How does an antibody grip a surface that mixes oily side chains with polar and charged ones? The target, an S100/CaBP-9k-type calcium binding subdomain domain-containing protein from Coregonus, presents such a patch across its helices and loops. A binder has to cover the nonpolar parts while replacing the water that the polar groups give up. All structures and binding effects described here are computed, and none has been measured.

The target sequence is: MAEQHSDLENAINTLVTQFHAAAANNGPTLQTEEFKGLLSSQLPNLVNTGGSEQGLGEVMKQMGVPDGEGITFKHFWGLIQSLATTQYGRLSSEKVSKCDCVLL

The starting antibody Fv is: VH: QVQLQESGPGLVEPSGTLSLTCAVSGGSISGLFIWTWVRQTPGTGLEWIGEIFYSESAEYNPSLKSRVTISVDKSKNQFSLKLSSVIAADTAAYYCARWSVYSMALDYWGQGTLVTVSS VL: DIQMTQSPSSLSASVGDRVSITCRASQNILFWLNWYQQKPGKAPKLLINAQGTRASGVPSRVSGSGSGTDFTLTISSLQSEDFATYYCQQFVGIPETFGQGTKVEIK

Structure prediction before any mutation:
Amino acid sequence: MAEQHSDLENAINTLVTQFHAAAANNGPTLQTEEFKGLLSSQLPNLVNTGGSEQGLGEVMKQMGVPDGEGITFKHFWGLIQSLATTQYGRLSSEKVSKCDCVLL
Amino acid sequence: QVQLQESGPGLVEPSGTLSLTCAVSGGSISGLFIWTWVRQTPGTGLEWIGEIFYSESAEYNPSLKSRVTISVDKSKNQFSLKLSSVIAADTAAYYCARWSVYSMALDYWGQGTLVTVSS
Amino acid sequence: DIQMTQSPSSLSASVGDRVSITCRASQNILFWLNWYQQKPGKAPKLLINAQGTRASGVPSRVSGSGSGTDFTLTISSLQSEDFATYYCQQFVGIPETFGQGTKVEIK
């Protein structure tokens, strides 16, 4: 039985599948290098690391990734929410409340 | 309404394997959810055991990782827990639960099932 | 592991009282903390998620605040149905961890 999905449901499913596709051996977390690859290939225009390890480290810190731990999908979803909030503010010309966004 | 229900043997012998199934009804196991096992004892409180995606990618509590497997049965709309080499300290109430991207939390829980490890 | 420490372990209060429960993380977890309520013989149930959103059916007298390492659940006017044990949970580190619980008894 084929399941029909809206464009928005498909977009969110794509986030899940792209996250897992970036993980070697279908692991549950991304190593830093895998995460860098995901950002550069899938989010090059929305996430700016300055092309440096320091910039990537700042993104991971803003996502709440504990030192020495891999990136979970829950961290990644948090980043997506932050990006969506930022894009909403830009497109609507309205101020977006900082209280509603993790990545300040 | 999504509902989760644990099932499995309530008594397991030491050194045996604890095996539980969580049946999901009122919704699909596929989608934007992470399927989770949590256990509870009066002494240790709530303990996260691990979680699994529909894709079968799984993450486990490091303290249990050598003994635990979580699996998905897509055709039965179920996920399961196996914990091998059980000891008395594994006696607990076991809950299945759903993590949702929408709530970013464990928003639905099963009623729980008590598993006793006793000879 | 990220340790979650709740205070107090238990409290007794009267209907109508304002009560607060604190949860402290052993390291910065930003705001990635959920609150759950558990009544005797029942599974935990979600109260407030990390975004401060109350779960369906949770009254407005229940609210959460805090970030970083210090978090507070507040019940502004305690009711008889609030008699339960409350747990915080972080989900930013692996393993995910819960506080030890705070039992609220109505006196």

Residues are numbered sequentially along each chain. At the start, heavy-chain E51 and light-chain E96 form salt bridges with target K74, while heavy-chain loops reach target I12, N13, H20 and W77. Each variant is compared with the baseline, the best design so far.

Does heavy-chain G31S, at a CDR-H1 glycine that only grazes target N13, leave binding intact? Yes, and it is predicted to improve it. Serine hydrogen-bonds to N13 and packs against target V16, although light-chain W32 loses a hydrogen bond to the target's M63 backbone. Giving this position a side chain probably helps it engage the helix. G31S enters the baseline.

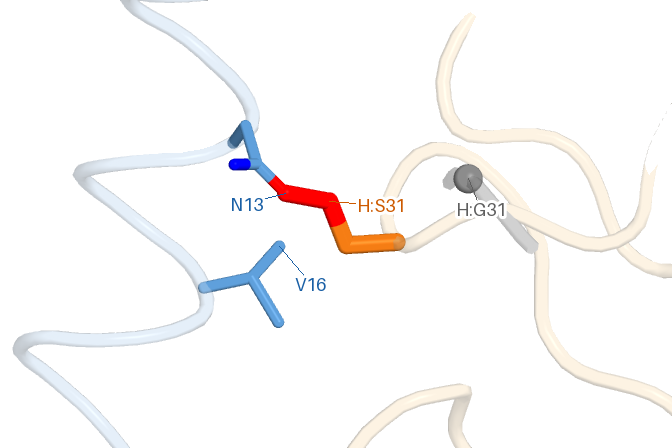
Heavy-chain G31S beside N13 and V16, with the old side chain gray, the new one orange and target residues blue. In every panel, a dashed line is a polar contact in that particular model; the text counts only contacts that most of the models share.

Is heavy-chain S31L, which replaces that serine against target N13 and V16, affinity-enhancing, affinity-reducing or neutral? Neutral, by prediction. Leucine gives up the hydrogen bond but rests on target N13, V16 and T17, so broader packing may make up the loss. Serine stays.

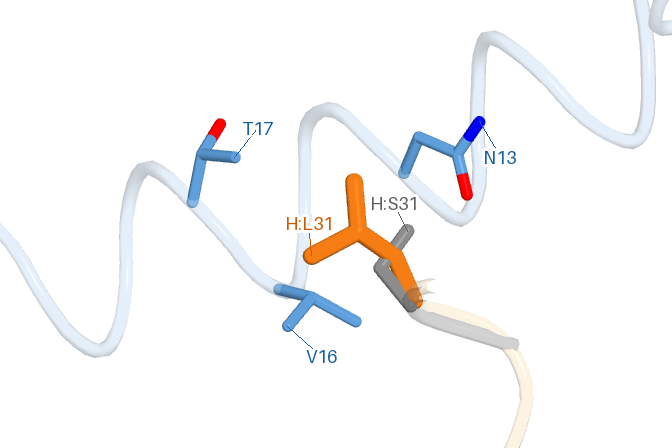
Heavy-chain S31L with target N13, V16 and T17.

If the only change were light-chain I94R, where isoleucine lies against target T72 and bonds through its backbone to target E69, would binding remain the same? Yes, it is expected to stay about level. Arginine keeps both contacts, and its charge near target K74 carries no evident net cost. A backbone bond can survive a side-chain swap, which may explain the tolerance. The baseline keeps isoleucine.

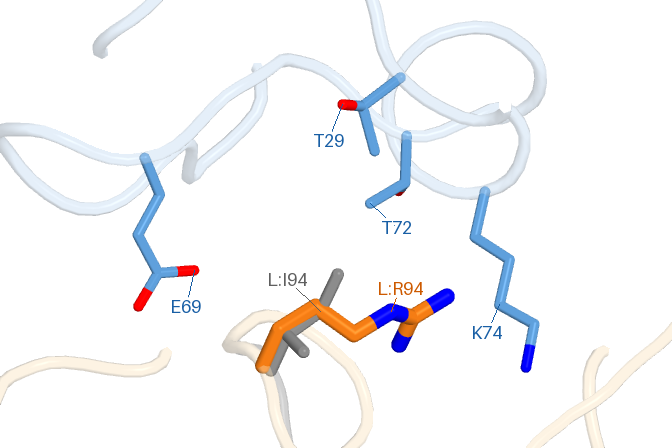
Light-chain I94R with target T29, E69, T72 and K74.

Does binding survive light-chain V92H, at a CDR-L3 valine that touches target G64 and makes a backbone hydrogen bond to target H75? Not fully: the prediction is impaired binding. Histidine keeps the H75 bond and trades packing on G64 for a hydrogen bond to its backbone. Across the interface, heavy-chain S31 shifts toward target E9 and I12, losing its N13 bond and V16 contact. The polar ring may disturb how the antibody sits, and it is dropped.

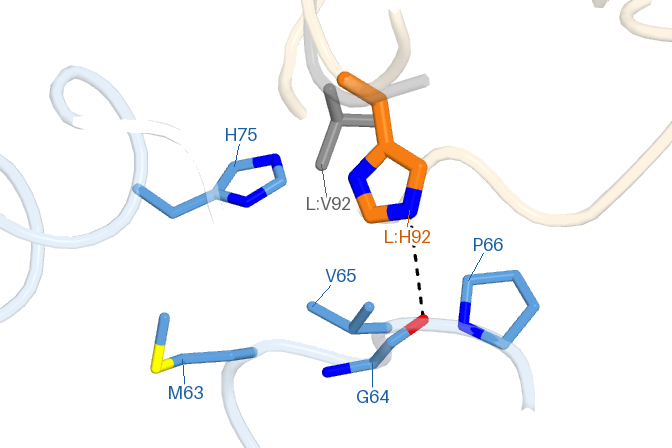
Light-chain V92H with target M63, G64, V65, P66 and H75.

Is heavy-chain M104W, at a CDR-H3 methionine resting on target W77, likely to raise affinity, lower it or neither? Neither, in the model. Tryptophan covers target W77, G78 and Q81 and hydrogen-bonds to Q81. These added contacts bring no clear benefit, so methionine remains.

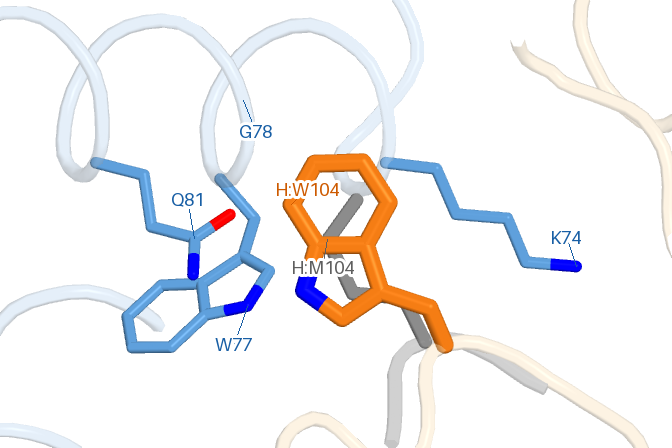
Heavy-chain M104W with target K74, W77, G78 and Q81.

Would binding stay the same with both heavy-chain S55G and light-chain Q51K, whose original residues brush target H20 and Q81, respectively? Yes, little change is predicted. Glycine has no lasting target contact, lysine hydrogen-bonds to Q81, and heavy-chain F53 picks up target V16. The mutations could each be minor or could cancel, and neither is kept.

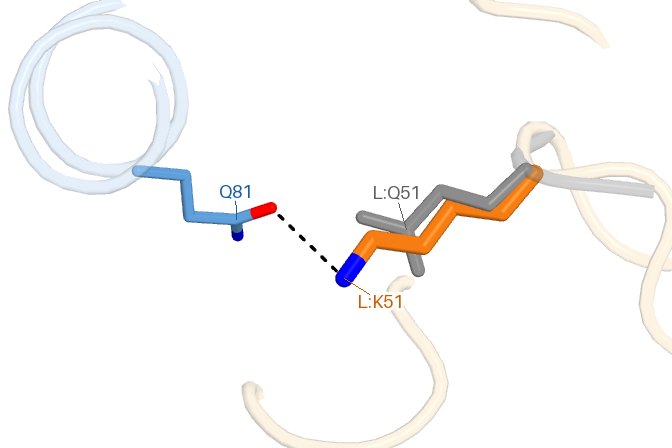
Light-chain Q51K with target Q81.

Does light-chain G93H, at a glycine in faint contact with target P66 and E69, leave binding intact? No, it is predicted to weaken it. Histidine packs on P66, but neighboring light-chain I94 loses its backbone bond to E69. Glycine's small size or backbone freedom may let this loop settle into place, and it is retained.

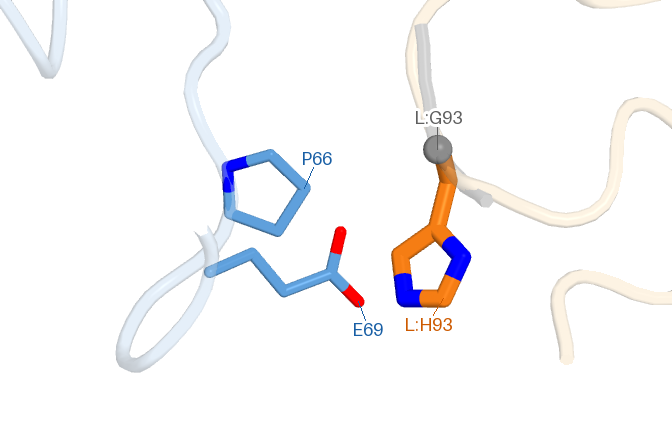
Light-chain G93H with target P66 and E69.

How should the heavy-chain pair E51R and A58V be classed, given that the glutamate forms a salt bridge with target K74 and the alanine skims target P28? As strongly affinity-reducing in the prediction. The variant has no reliably modelled binding position, so its contacts cannot be read. Placing a positive charge where K74 had a negative partner is the likeliest cause, though A58V may contribute. Both are discarded.

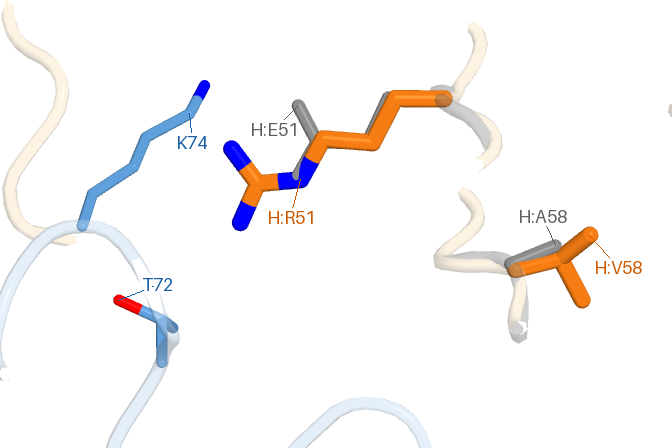
Heavy-chain E51R and A58V near target T72 and K74, with the variant laid onto the earlier design's pose.

If heavy-chain S30T, at a serine with no persistent target contact, were the only difference, would binding remain the same? Yes, essentially, according to the calculation. Threonine makes no lasting contact either, presumably because it is also too short to reach. The baseline is unchanged.

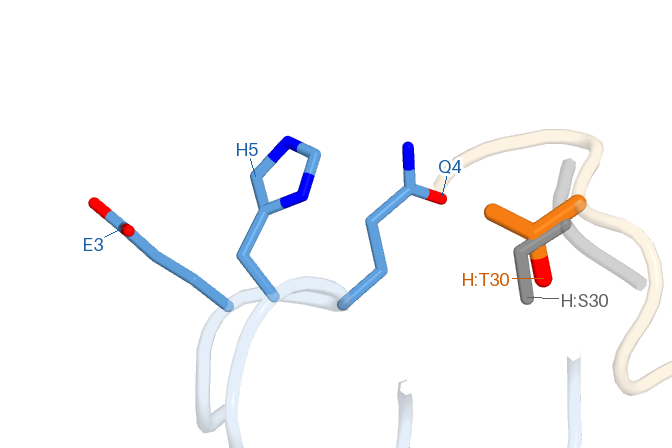
Heavy-chain S30T with target E3, Q4 and H5.

Does light-chain V92L, again replacing the valine that meets target G64 and H75, preserve binding? Yes, predicted binding is essentially untouched. Leucine keeps the G64 packing and the H75 backbone bond, while other contacts come and go around it. Together with the histidine result, this suggests that an aliphatic side chain suits the spot. Valine stays.

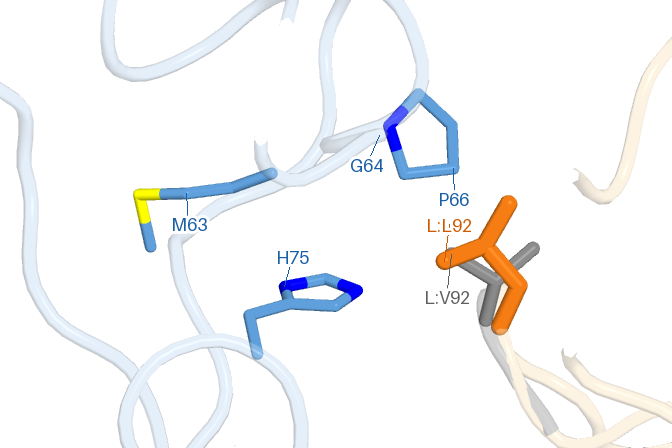
Light-chain V92L with target M63, G64, P66 and H75.

Is heavy-chain S57P, at a CDR-H2 serine lightly touching target H20, N26, G27 and P28, enhancing, reducing or neutral for affinity? It is modelled as neutral. Proline lies against G27 and P28, while heavy-chain F53 and E56 gain contact with target V16 and H20, respectively. The loop appears to accommodate the rigid ring without profiting, so serine remains.

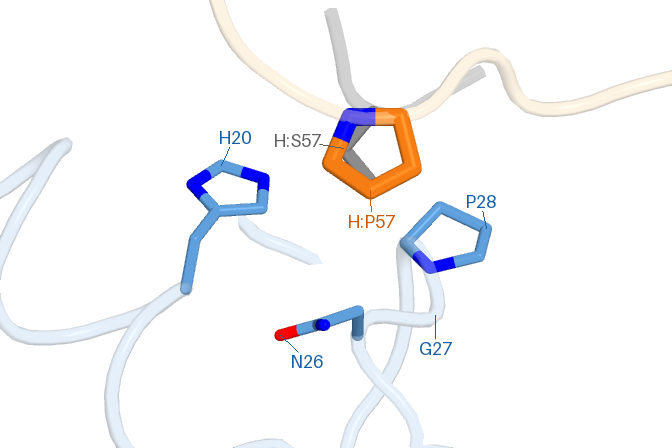
Heavy-chain S57P with target H20, N26, G27 and P28.

Would binding hold steady if heavy-chain M104I alone replaced the methionine on target W77? Yes, it is expected to. Isoleucine only grazes target W77 and Q81. Since both more contact and less give similar results, this position probably contributes little that depends on size. Methionine is kept.

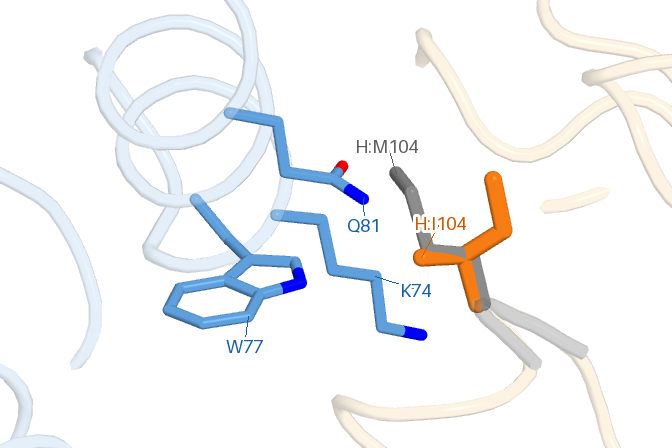
Heavy-chain M104I with target K74, W77 and Q81.

Does light-chain Q51S, at the CDR-L2 glutamine that just reaches target Q81, leave binding intact? Yes, the predicted change is negligible. Serine falls out of regular contact, and light-chain W32 leaves target G78 while several heavy-chain residues add packing. The glutamine's faint touch seems dispensable, but the baseline stays as it is.

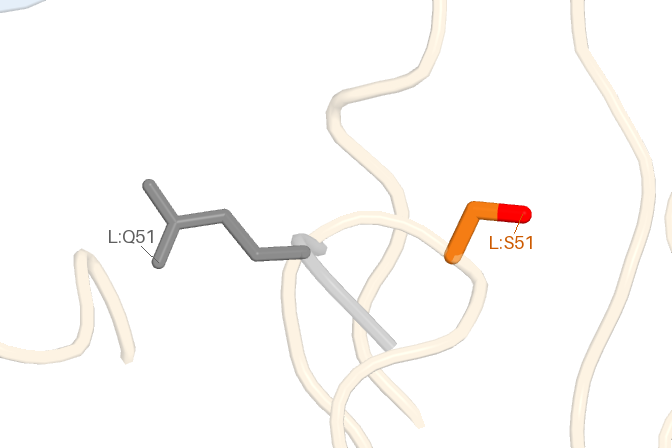
Light-chain Q51S, with the old binder laid onto the new pose and no target residue near enough to draw.

Which class fits heavy-chain S30Y plus S55T, where the first serine has no stable target contact and the second brushes target H20? Affinity-enhancing, by prediction. Tyrosine lies against target H5 and N13 and hydrogen-bonds to target N10. Threonine both packs against and hydrogen-bonds to H20, and heavy-chain S31, F53 and S57 add packing nearby. Tyrosine's reach and threonine's extra methyl group could both help, but their shares cannot be separated. Both join the baseline.

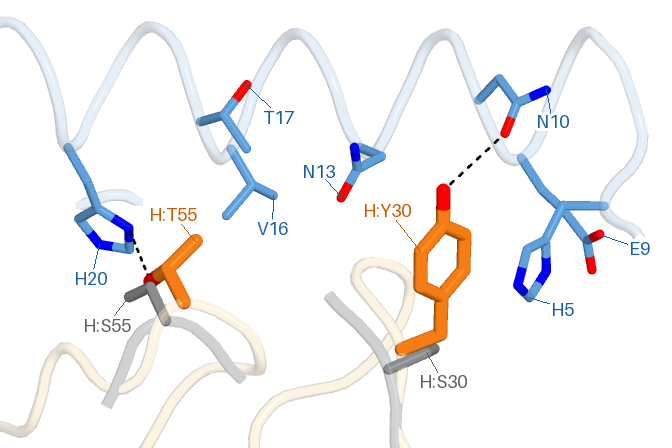
Heavy-chain S30Y and S55T with target H5, E9, N10, N13, V16, T17 and H20.

If heavy-chain L32M, at a leucine now set against target E9 and I12, were the only difference, would binding remain the same? No, it is predicted to increase. Methionine touches the same two residues, and heavy-chain Y102 gains contact with I12. The flexible, unbranched side chain may allow a closer fit, though the contacts only partly explain the gain. L32M is carried forward.

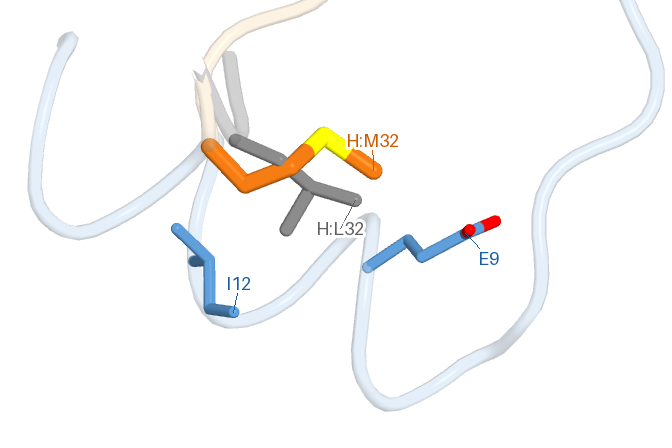
Heavy-chain L32M with target E9 and I12.

Does heavy-chain E56D, at a glutamate that makes no consistent target contact, leave binding intact? Yes, almost unchanged in the model. Aspartate keeps the charge and likewise stays clear of the target, which probably explains the tolerance, although heavy-chain T55 and light-chain W32 lose some packing. Glutamate remains.

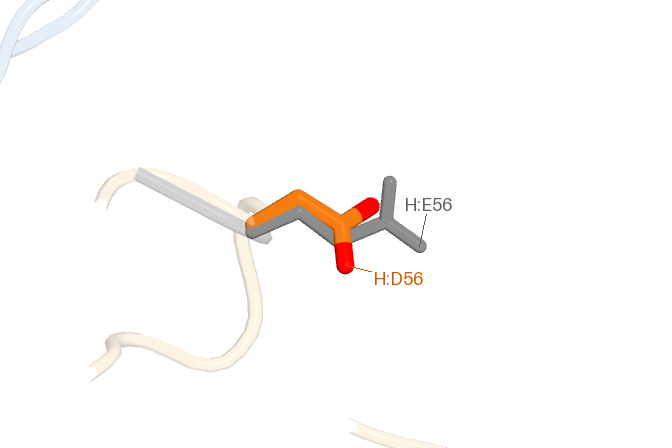
Heavy-chain E56D, with no target residue close enough to draw.

Is light-chain E96Y, which replaces a salt-bridge partner of target K74, affinity-enhancing, affinity-reducing or neutral? Affinity-reducing, by prediction. Tyrosine packs against K74 but cannot balance its charge, which is the likely cost. Light-chain W32 also loses contact with target K74 and H75, and light-chain I94 loses its bond to target E69. The mutation is dropped.

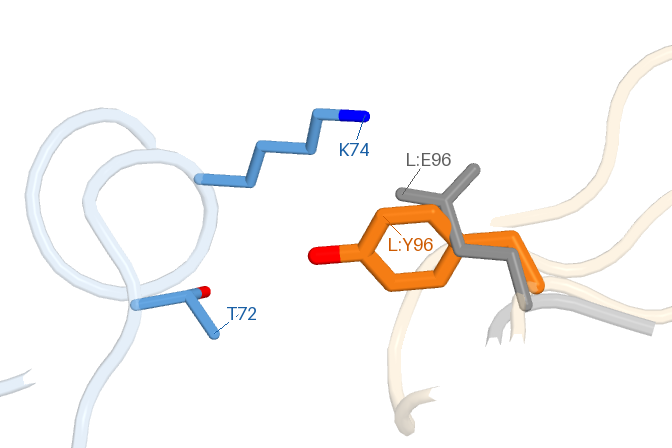
Light-chain E96Y with target T72 and K74.

Would binding remain the same with heavy-chain S31K, at the serine that hydrogen-bonds to target N13 and packs on N13 and V16? No, it is expected to decrease. Lysine only grazes N13, and heavy-chain Y30 loses its hold on target E9 and N10. A new hydrogen bond from heavy-chain S28 to target E3 does not compensate. Since serine and leucine both fit here, lysine's length and charge may suit this uncharged patch poorly. Serine stays.

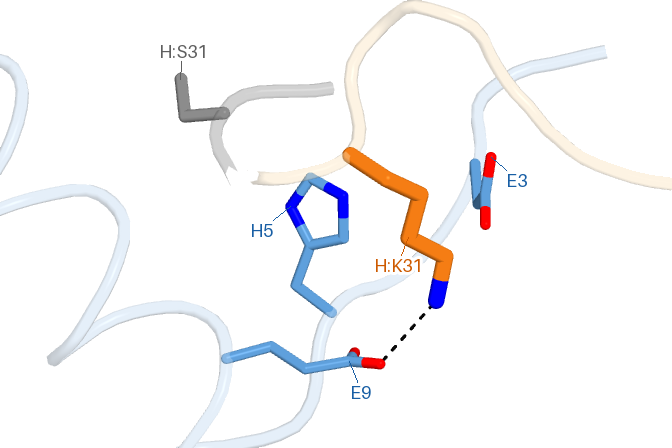
Heavy-chain S31K with target E3, H5 and E9, with the old binder laid onto the new pose.

Which design comes out best overall? It carries heavy-chain S30Y, G31S, L32M and S55T with the original light chain. It is predicted to bind far better than the start, with a confidently modelled interface.

Its sequence is: VH: QVQLQESGPGLVEPSGTLSLTCAVSGGSIYSMFIWTWVRQTPGTGLEWIGEIFYTESAEYNPSLKSRVTISVDKSKNQFSLKLSSVIAADTAAYYCARWSVYSMALDYWGQGTLVTVSS VL: DIQMTQSPSSLSASVGDRVSITCRASQNILFWLNWYQQKPGKAPKLLINAQGTRASGVPSRVSGSGSGTDFTLTISSLQSEDFATYYCQQFVGIPETFGQGTKVEIK

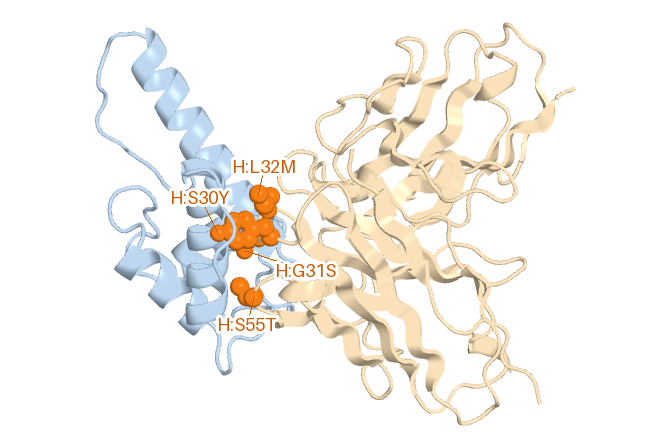
The whole final complex, with the target pale blue, the binder pale orange and the side chains that differ from the start as orange spheres.

What does this target want from a binder? The predictions favor acidic partners for target K74 at light-chain 96 and probably heavy-chain 51. They also favor close coverage of the target helix running from E9 to H20: serine or leucine at heavy-chain 31, methionine at 32, and tyrosine at 30 paired with threonine at 55. In the light chain, they favor an aliphatic residue at 92 and glycine at 93, preserving the backbone bonds to target H75 and E69. Heavy-chain I34, F53, W99 and V101 and light-chain W32 also carry the modelled interface, though no variant tests them.

Heavy-chain 56, 57 and 104 and light-chain 51 and 94 tolerate the mutations tried, so an extra contact alone does not promise better predicted affinity. The predictions argue against removing or reversing the negative charge around target K74, against histidine at light-chain 92 or 93, and against lysine at heavy-chain 31.